The target is a DUF2922 domain-containing protein from Lacticaseibacillus.

Target sequence: MNDSVQLRLIFATSDGARRTLSLSNISAKPSAETAEALMTTIANTNMFVSKGVVLYARPLEAWYVATTVEQIYQA

Starting antibody Fv, numbered sequentially along each chain: VH: QVQLQESGPGLVKPSETLSVTCTVSGGSSSIGSNSWGWIRQPPGKGLEWIGSINHDEVTNYNPSLKSRVTISVDTSKNQFSLKLSSVTAADTAVYYCARLILSISESGPPQLHRFFDHWGQGTLVTVSS VL: DIQMTQSPSTLSASVGDSVTITCRASQSIYSLLAWYQQKPGKAPKLLIYKASTLESGVPSRFSGSGSGTEFTLTISSLQPDDFATYYCQQGYGSNLTFGQGTKLEIK

Co-folded model of the target and the binder:
Amino acid sequence: MNDSVQLRLIFATSDGARRTLSLSNISAKPSAETAEALMTTIANTNMFVSKGVVLYARPLEAWYVATTVEQIYQA
Amino acid sequence: QVQLQESGPGLVKPSETLSVTCTVSGGSSSIGSNSWGWIRQPPGKGLEWIGSINHDEVTNYNPSLKSRVTISVDTSKNQFSLKLSSVTAADTAVYYCARLILSISESGPPQLHRFFDHWGQGTLVTVSS
Amino acid sequence: DIQMTQSPSTLSASVGDSVTITCRASQSIYSLLAWYQQKPGKAPKLLIYKASTLESGVPSRFSGSGSGTEFTLTISSLQPDDFATYYCQQGYGSNLTFGQGTKLEIK
Repeated sequence: MNDSVQLRLIFATSDGARRTLSLSNISAKPSAETAEALMTTIANTNMFVSKGVVLYARPLEAWYVATTVEQIYQA
Repeated sequence: QVQLQESGPGLVKPSETLSVTCTVSGGSSSIGSNSWGWIRQPPGKGLEWIGSINHDEVTNYNPSLKSRVTISVDTSKNQFSLKLSSVTAADTAVYYCARLILSISESGPPQLHRFFDHWGQGTLVTVSS
Repeated sequence: DIQMTQSPSTLSASVGDSVTITCRASQSIYSLLAWYQQKPGKAPKLLIYKASTLESGVPSRFSGSGSGTEFTLTISSLQPDDFATYYCQQGYGSNLTFGQGTKLEIK
């Protein structure tokens, strides 16, 4: 079945909008400290730039998002 | 598991646009939940990354190809596509689509490791007059 | 731009041998390296990520090591199925780059 856990990292773009980078298939939940350090590393590399805007420029939030799926009927 | 299948034109004339589509199926294979990449391989040569598109449609392109590349998603068909404009004979290659994994590495400062865990079988596109 | 250089370009070995393939990065990539196997006419297959972590289903005779700029793929007790071309790929930079490949041939 399709249970899943994602780490969602929310950044401000260099022009002030919000953007989400999602990481799937994580095997263990990183600490808040690890998530912040990861986001800082991503922000410092400027690896994602579109039309002069750095998309993951400033860390804002990190979330675990868990989805559970249960089949309740089958013909 | 996830399955990827390229479909493309086979033959493209110089100066035209090369277009290849990847259809994703199987497993937890939603286009919108994953990141995807395009890689090419000229006959008898090595692998060259073309670009990627993540779940929120943010693209990242090889700088050497950036001015000619567009990668897009069609969620209704569970497909993503590559367009490469102004082609020459140098663009003749097998074109692969692949799933891009973004993984946390903690061997040192926490960092994002990107690699391809599933690949399509590839489609040859020949650029010829 | 991070260049990946593999050595040797071609390697001949017999079934049962152990071989080592080297991949060197032009700058530190920490441990952000993947290894792929490609057989003629087939797509690449992921073997190892994070320099040393085996992908599920990959035989334990494959092992990876290294960090920084120097990495190795070791195949112990070669099997007929292992004769293929091997590529390293750095996953650190914004421009993902592959080594030029190492062709492992049967002697």

All structures and changes in binding described here are predictions, not measurements.

VH N60->D + VH P110->G is predicted to weaken binding greatly. In the starting design, VH N60 hydrogen bonds to the backbone of target M47 and rests against target F48. VH P110, in CDR-H3, lies on the target's helix at T34, A37 and L38, and its backbone hydrogen bonds to target T41. The variant cannot be placed reliably, so its contacts are unknown. Aspartate cannot donate a hydrogen bond as asparagine does, and glycine gives up proline's ring and rigidity, so either swap could be responsible.

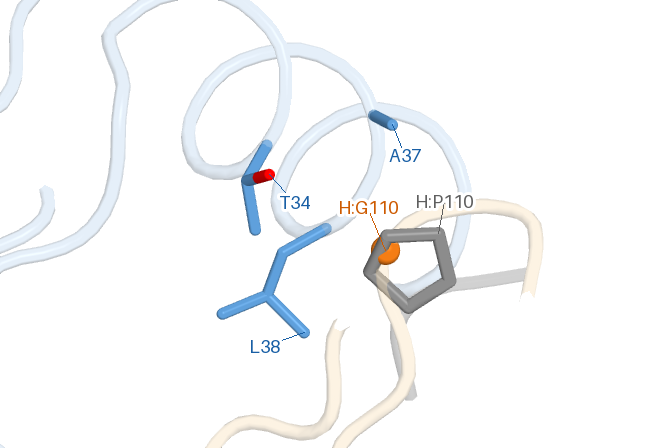
VH P110->G beside target T34, A37 and L38, with the old side chain in gray, the new one in orange and the target's residues in blue. These views use one predicted model apiece and draw its polar contacts as dashes; the discussion ignores those that don't recur across predictions.

VH L102->I, in CDR-H3, disfavors binding in the prediction. Both side chains contact target L23, and VH L112 even gains contact with target L38. The contacts do not explain the decline, though branching closer to the backbone may suit this position less well.

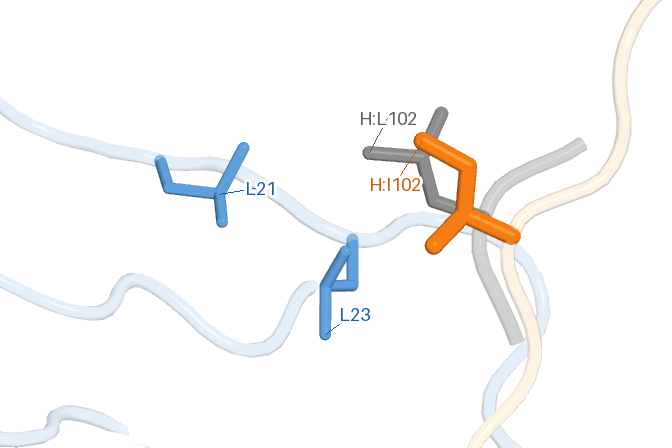
VH L102->I near target L21 and L23.

The VH L102->K + VH S103->T variant is predicted to bind better. VH position 102 moves from target L23 to L21 and forms a backbone-to-backbone hydrogen bond with target S24. VH S103 has no lasting contact, whereas threonine hydrogen bonds to the backbone of target S24 and N25. CDR-H3 thus appears to fasten onto the end of the target's strand, which may outweigh the loss of VH H55's packing against target S22 and of VH N60's bond to target M47. Neither swap can take the credit alone, and both enter the working design.

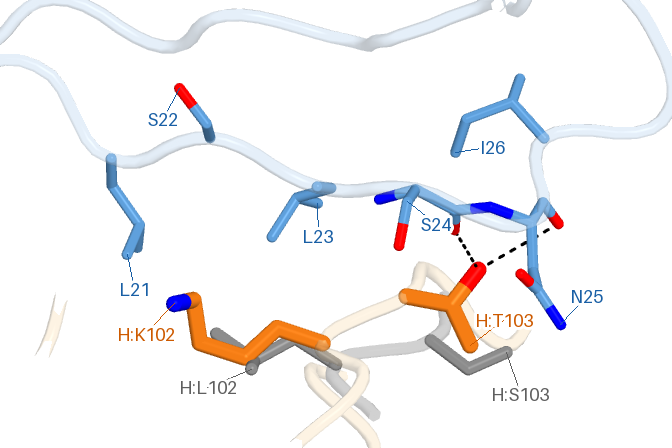
VH L102->K + VH S103->T along target residues L21 to I26.

For VH L112->P, the computed call is much weaker binding than the working design. The leucine reaches a hydrophobic patch made of target L23, I42 and F48, and with proline no dependable pose emerges. Proline is shorter and restricts the backbone, so it probably fails to fill the patch and may also distort CDR-H3.

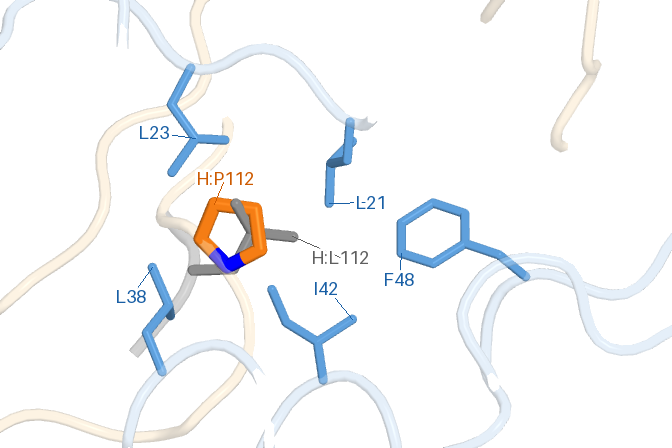
VH L112->P, overlaid on the earlier design's pose, with target L21, L23, L38, I42 and F48.

With VH N54->D, predicted binding improves. This CDR-H2 residue trades a hydrogen bond to target Y56 for a salt bridge with target R19, which VH D56 also engages. Elsewhere, VH R114 gains contact with target F48 and VH L112 leaves target L23. Adding a negative charge beside the arginine with almost no change in size is the likely benefit. The swap joins the working design.

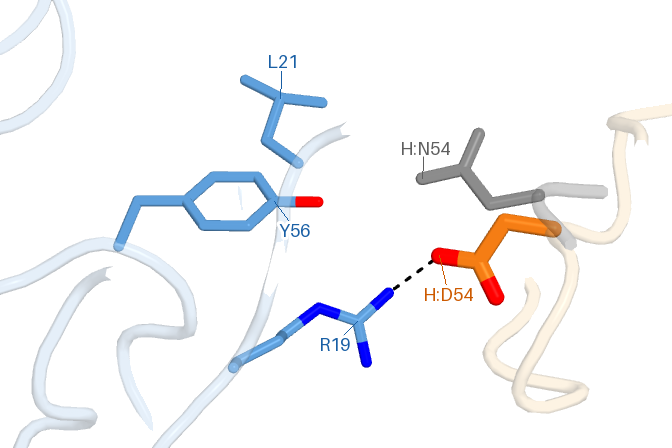
VH N54->D with target R19, L21 and Y56.

VH L112->P, now on this updated background, strongly disfavors predicted binding. Here the leucine sits against target L21 and F48, while proline reaches only target I42. VH I104 picks up target I26, but VH I101 loses target N25 and VH P110 loses target T34. These changes along the loop support the inference that leucine both covers the hydrophobic patch and helps seat CDR-H3.

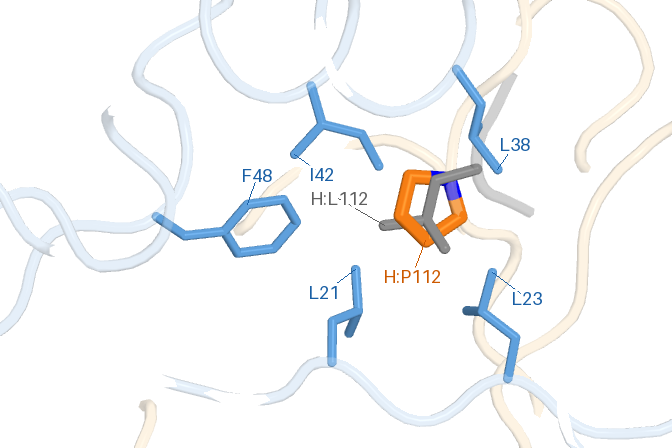
VH L112->P among target L21, L23, L38, I42 and F48.

The VL Y92->R variant is expected to bind worse. The CDR-L3 tyrosine lies against target M47, which arginine only grazes. An aromatic ring is generally a better partner for methionine than a charged side chain, and a new contact between VH V58 and target L55 apparently does not make up the difference.

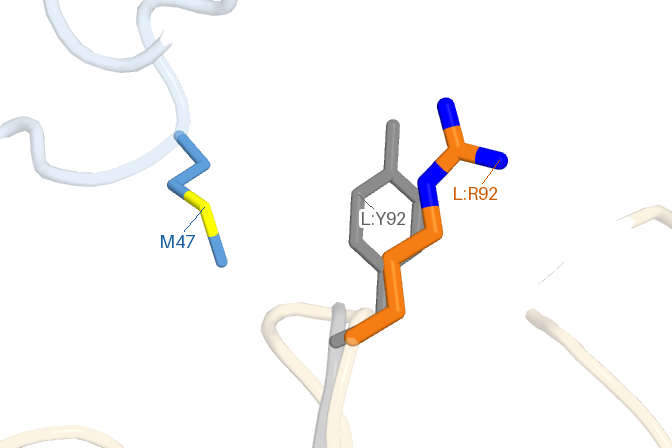
VL Y92->R next to target M47.

For VH E106->Y + VL Y92->R, the prediction is a large drop. Tyrosine at VH 106 touches target T34 just as glutamate does, VL R92 again has little contact with target M47, and VH L112 regains target L23. The drop exceeds that of the VL swap alone, suggesting that tyrosine at VH 106 adds a cost, although the contacts do not show why.

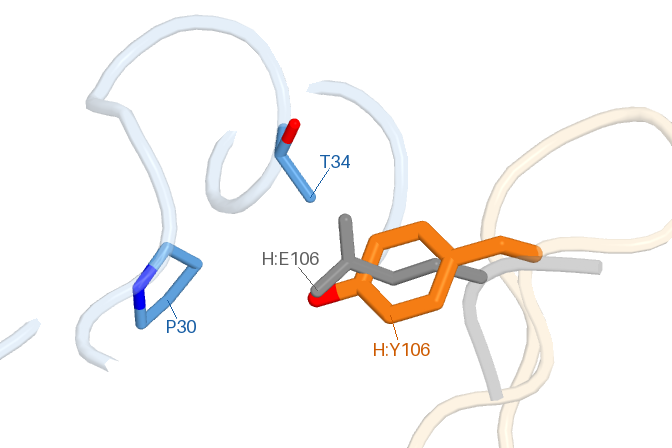
VH E106->Y near target P30 and T34.

With VH D56->T, modelled binding deteriorates. The CDR-H2 aspartate forms a salt bridge with target R19, while threonine merely brushes target R19 and T20. VH I101 also loses target N25, and VH K102 loses target L21. The missing charge is the simplest explanation, and it suggests that VH D54 alone does not satisfy the arginine as well as the aspartate pair.

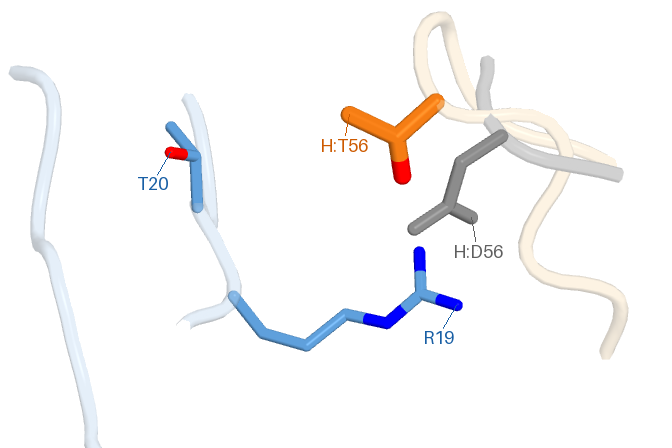
VH D56->T beside target R19 and T20.

VH D54->E + VH T103->A weighs heavily against binding in the model. The longer glutamate does not keep the salt bridge to target R19 and ends up just skimming target F48. Alanine has no hydroxyl and loses the hydrogen bonds to the backbone of target S24 and N25. The pose shifts: VH K102 and I104 settle on target L23, while VH K102's bond to target S24 and VH L112's contact with target F48 disappear. Two polar anchors go at once, so their shares of the loss cannot be separated.

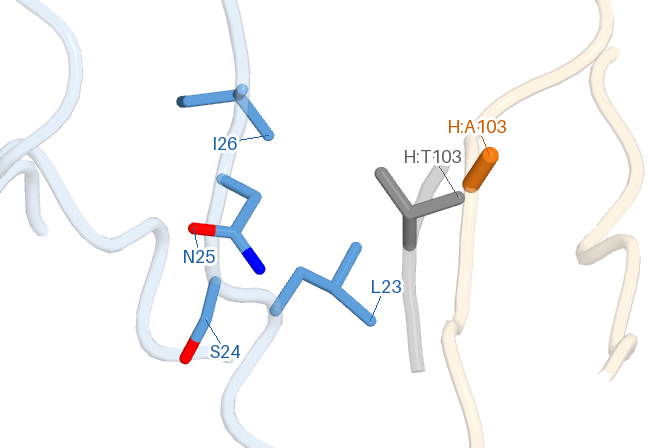
VH T103->A with target L23, S24, N25 and I26.

The VH S35->Y + VL Y92->R variant binds better, according to the prediction. In CDR-H1, the serine makes no consistent contact, but tyrosine is long enough to lie against target S22 and hydrogen bond to its backbone. VH V58 gains target L55, and the framework residue VL Y49 gains packing against target N25. VL R92 still only grazes target M47. Because that swap is unfavorable alone on the same background, the gain most likely comes from VH Y35. Both swaps are carried into the working design.

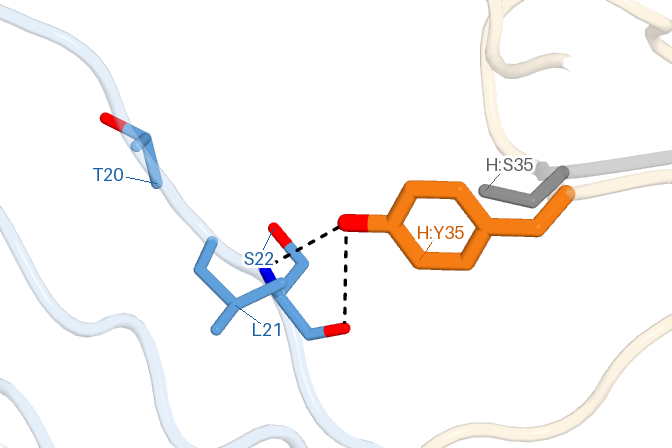
VH S35->Y beside target T20, L21 and S22.

For VH N60->I + VH F115->I, the call is far weaker predicted binding. VH N60 by now has only marginal contact with target M47 and F48, and isoleucine sits more fully against F48. VH F115, near the base of CDR-H3, lightly touches target N25, a contact that isoleucine loses. These small changes do not account for so large a decline, and either swap could contribute.

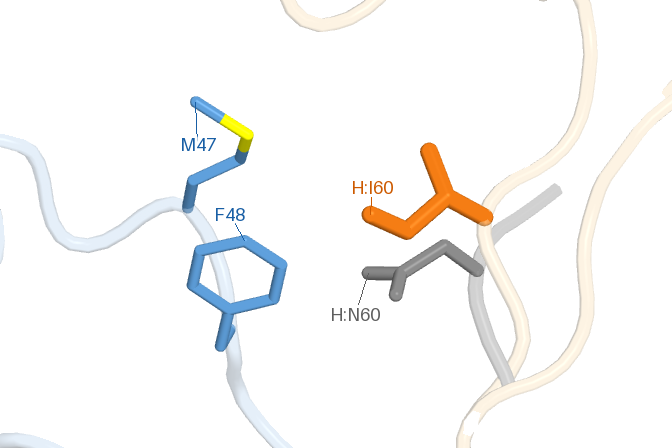
VH N60->I near target M47 and F48.

With VH F115->N alone, predicted binding deteriorates sharply. Besides the slight contact with target N25, the variant loses VH D54's salt bridge to target R19 and the hydrogen bonds from VH K102 and T103 to target S24. VH K102 and I104 gain target L23, and VH P110 regains its bond to target T41, evidently without compensating. Such widespread changes suggest that the phenylalanine supports the loop's shape, which would also fit the result with isoleucine here.

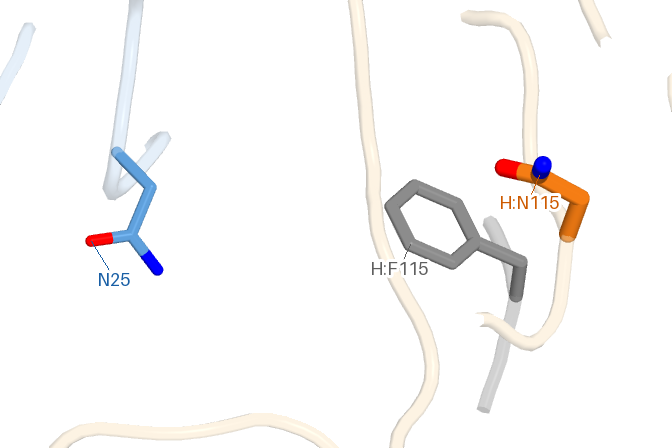
VH F115->N near target N25.

VH E106->I + VL Y49->W has a roughly neutral influence on computed binding. Isoleucine makes less contact with target T34 than glutamate does. Tryptophan keeps the tyrosine's packing against target N25 but not its hydrogen bond. Neither VH E106's charge nor that bond appears essential, although opposing effects could be cancelling. The working design stays as it is.

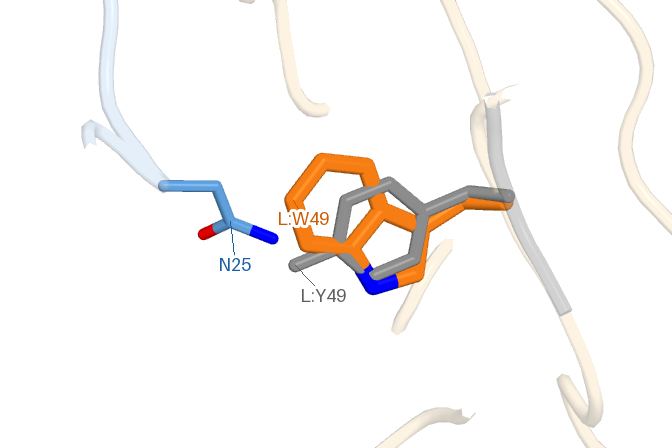
VL Y49->W against target N25.

The VH Y35->F + VH I104->F variant is predicted to bind worse. Without the hydroxyl, VH 35 contacts target S22, L23 and S24 but loses its backbone hydrogen bond. VH 104 expands from target L38 alone to L7, L23, I26 and T34 as well. Meanwhile, VH D54 loses its salt bridge to target R19, and VL Y49 loses its packing against target N25. The broader hydrophobic contact seems not to repay the lost polar interactions, though neither swap is tested alone.

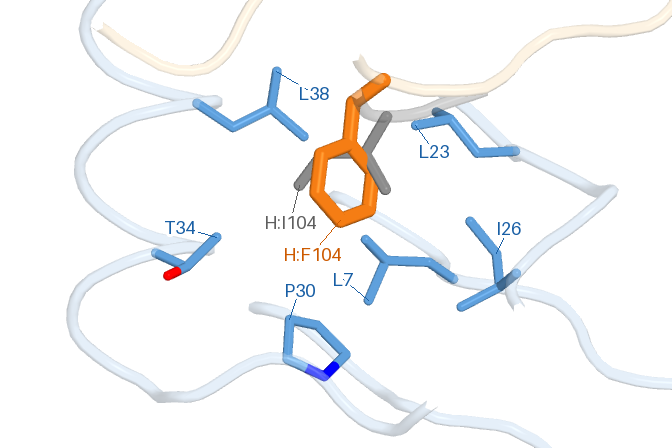
VH I104->F among target L7, L23, I26, P30, T34 and L38.

For VH N60->S + VH I101->V, the predicted result is about level with the working design. Serine gives up the asparagine's faint contact with target M47 and F48. Valine rests against target N25, where isoleucine only skirts target S24 and N25. Both positions appear to tolerate a modestly smaller side chain, at least together, but the pair is not kept.

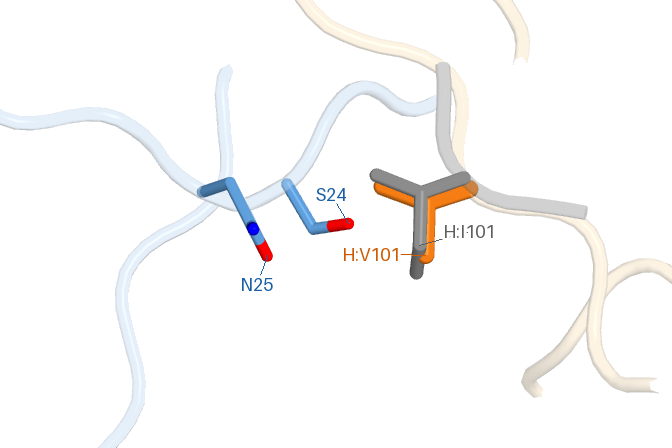
VH I101->V beside target S24 and N25.

With VH T103->Y + VH R114->K, expected binding falls steeply. VH T103 hydrogen bonds to the backbone of target S24 and N25, while VH R114 only fringes target M47 and F48. The variant's placement is too uncertain to read its contacts. Tyrosine carries its hydroxyl much farther out than threonine and plausibly cannot make the same bonds, but the lysine may contribute too.

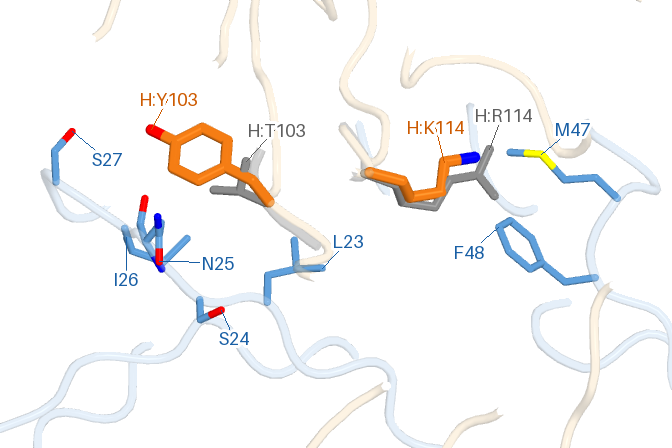
VH T103->Y + VH R114->K, overlaid on the earlier design's pose, with target L23 to S27, M47 and F48.

The best design overall carries VH S35->Y + VH N54->D + VH L102->K + VH S103->T + VL Y92->R. It is predicted to bind far better than the start, with a confidently modelled interface.

Final sequences: VH: QVQLQESGPGLVKPSETLSVTCTVSGGSSSIGSNYWGWIRQPPGKGLEWIGSIDHDEVTNYNPSLKSRVTISVDTSKNQFSLKLSSVTAADTAVYYCARLIKTISESGPPQLHRFFDHWGQGTLVTVSS VL: DIQMTQSPSTLSASVGDSVTITCRASQSIYSLLAWYQQKPGKAPKLLIYKASTLESGVPSRFSGSGSGTEFTLTISSLQPDDFATYYCQQGRGSNLTFGQGTKLEIK

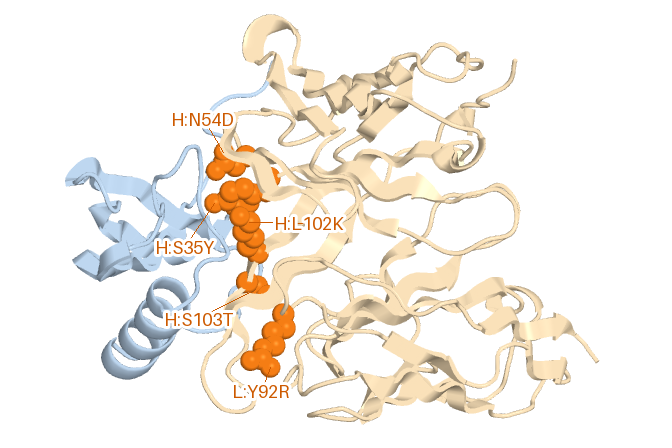
The whole final complex, with the target in pale blue, the binder in pale orange and the side chains that differ from the start as orange spheres.

The predictions favor a binder that meets the target's R19 to N25 stretch with well-placed polar groups. Target R19 is best served by aspartates at both VH 54 and VH 56. The backbone of target S22 takes a hydrogen bond from tyrosine at VH 35. The backbone of target S24 and N25 suits VH T103's short hydroxyl side chain, paired with VH K102, which bonds to S24 through its own backbone and lies against target L21.

Around these anchors, the modelled interface relies on nonpolar contact: VH L112 at target F48, VH I104 and P110 on the helix around target L38, and VH V58 near target L55. An aromatic residue at VL 49 covers target N25, and phenylalanine at VH 115 appears to support CDR-H3. VL R92 is not itself a demonstrated gain, and restoring tyrosine against target M47 remains untested in the final design.

The predictions argue against proline at VH 112, isoleucine at VH 102, removing the charge at VH 56, replacing VH F115 and, less directly, tyrosine at VH 106. They also disfavor combinations that gain hydrophobic contact while giving up the salt bridges to target R19 or the hydrogen bonds to the target's backbone.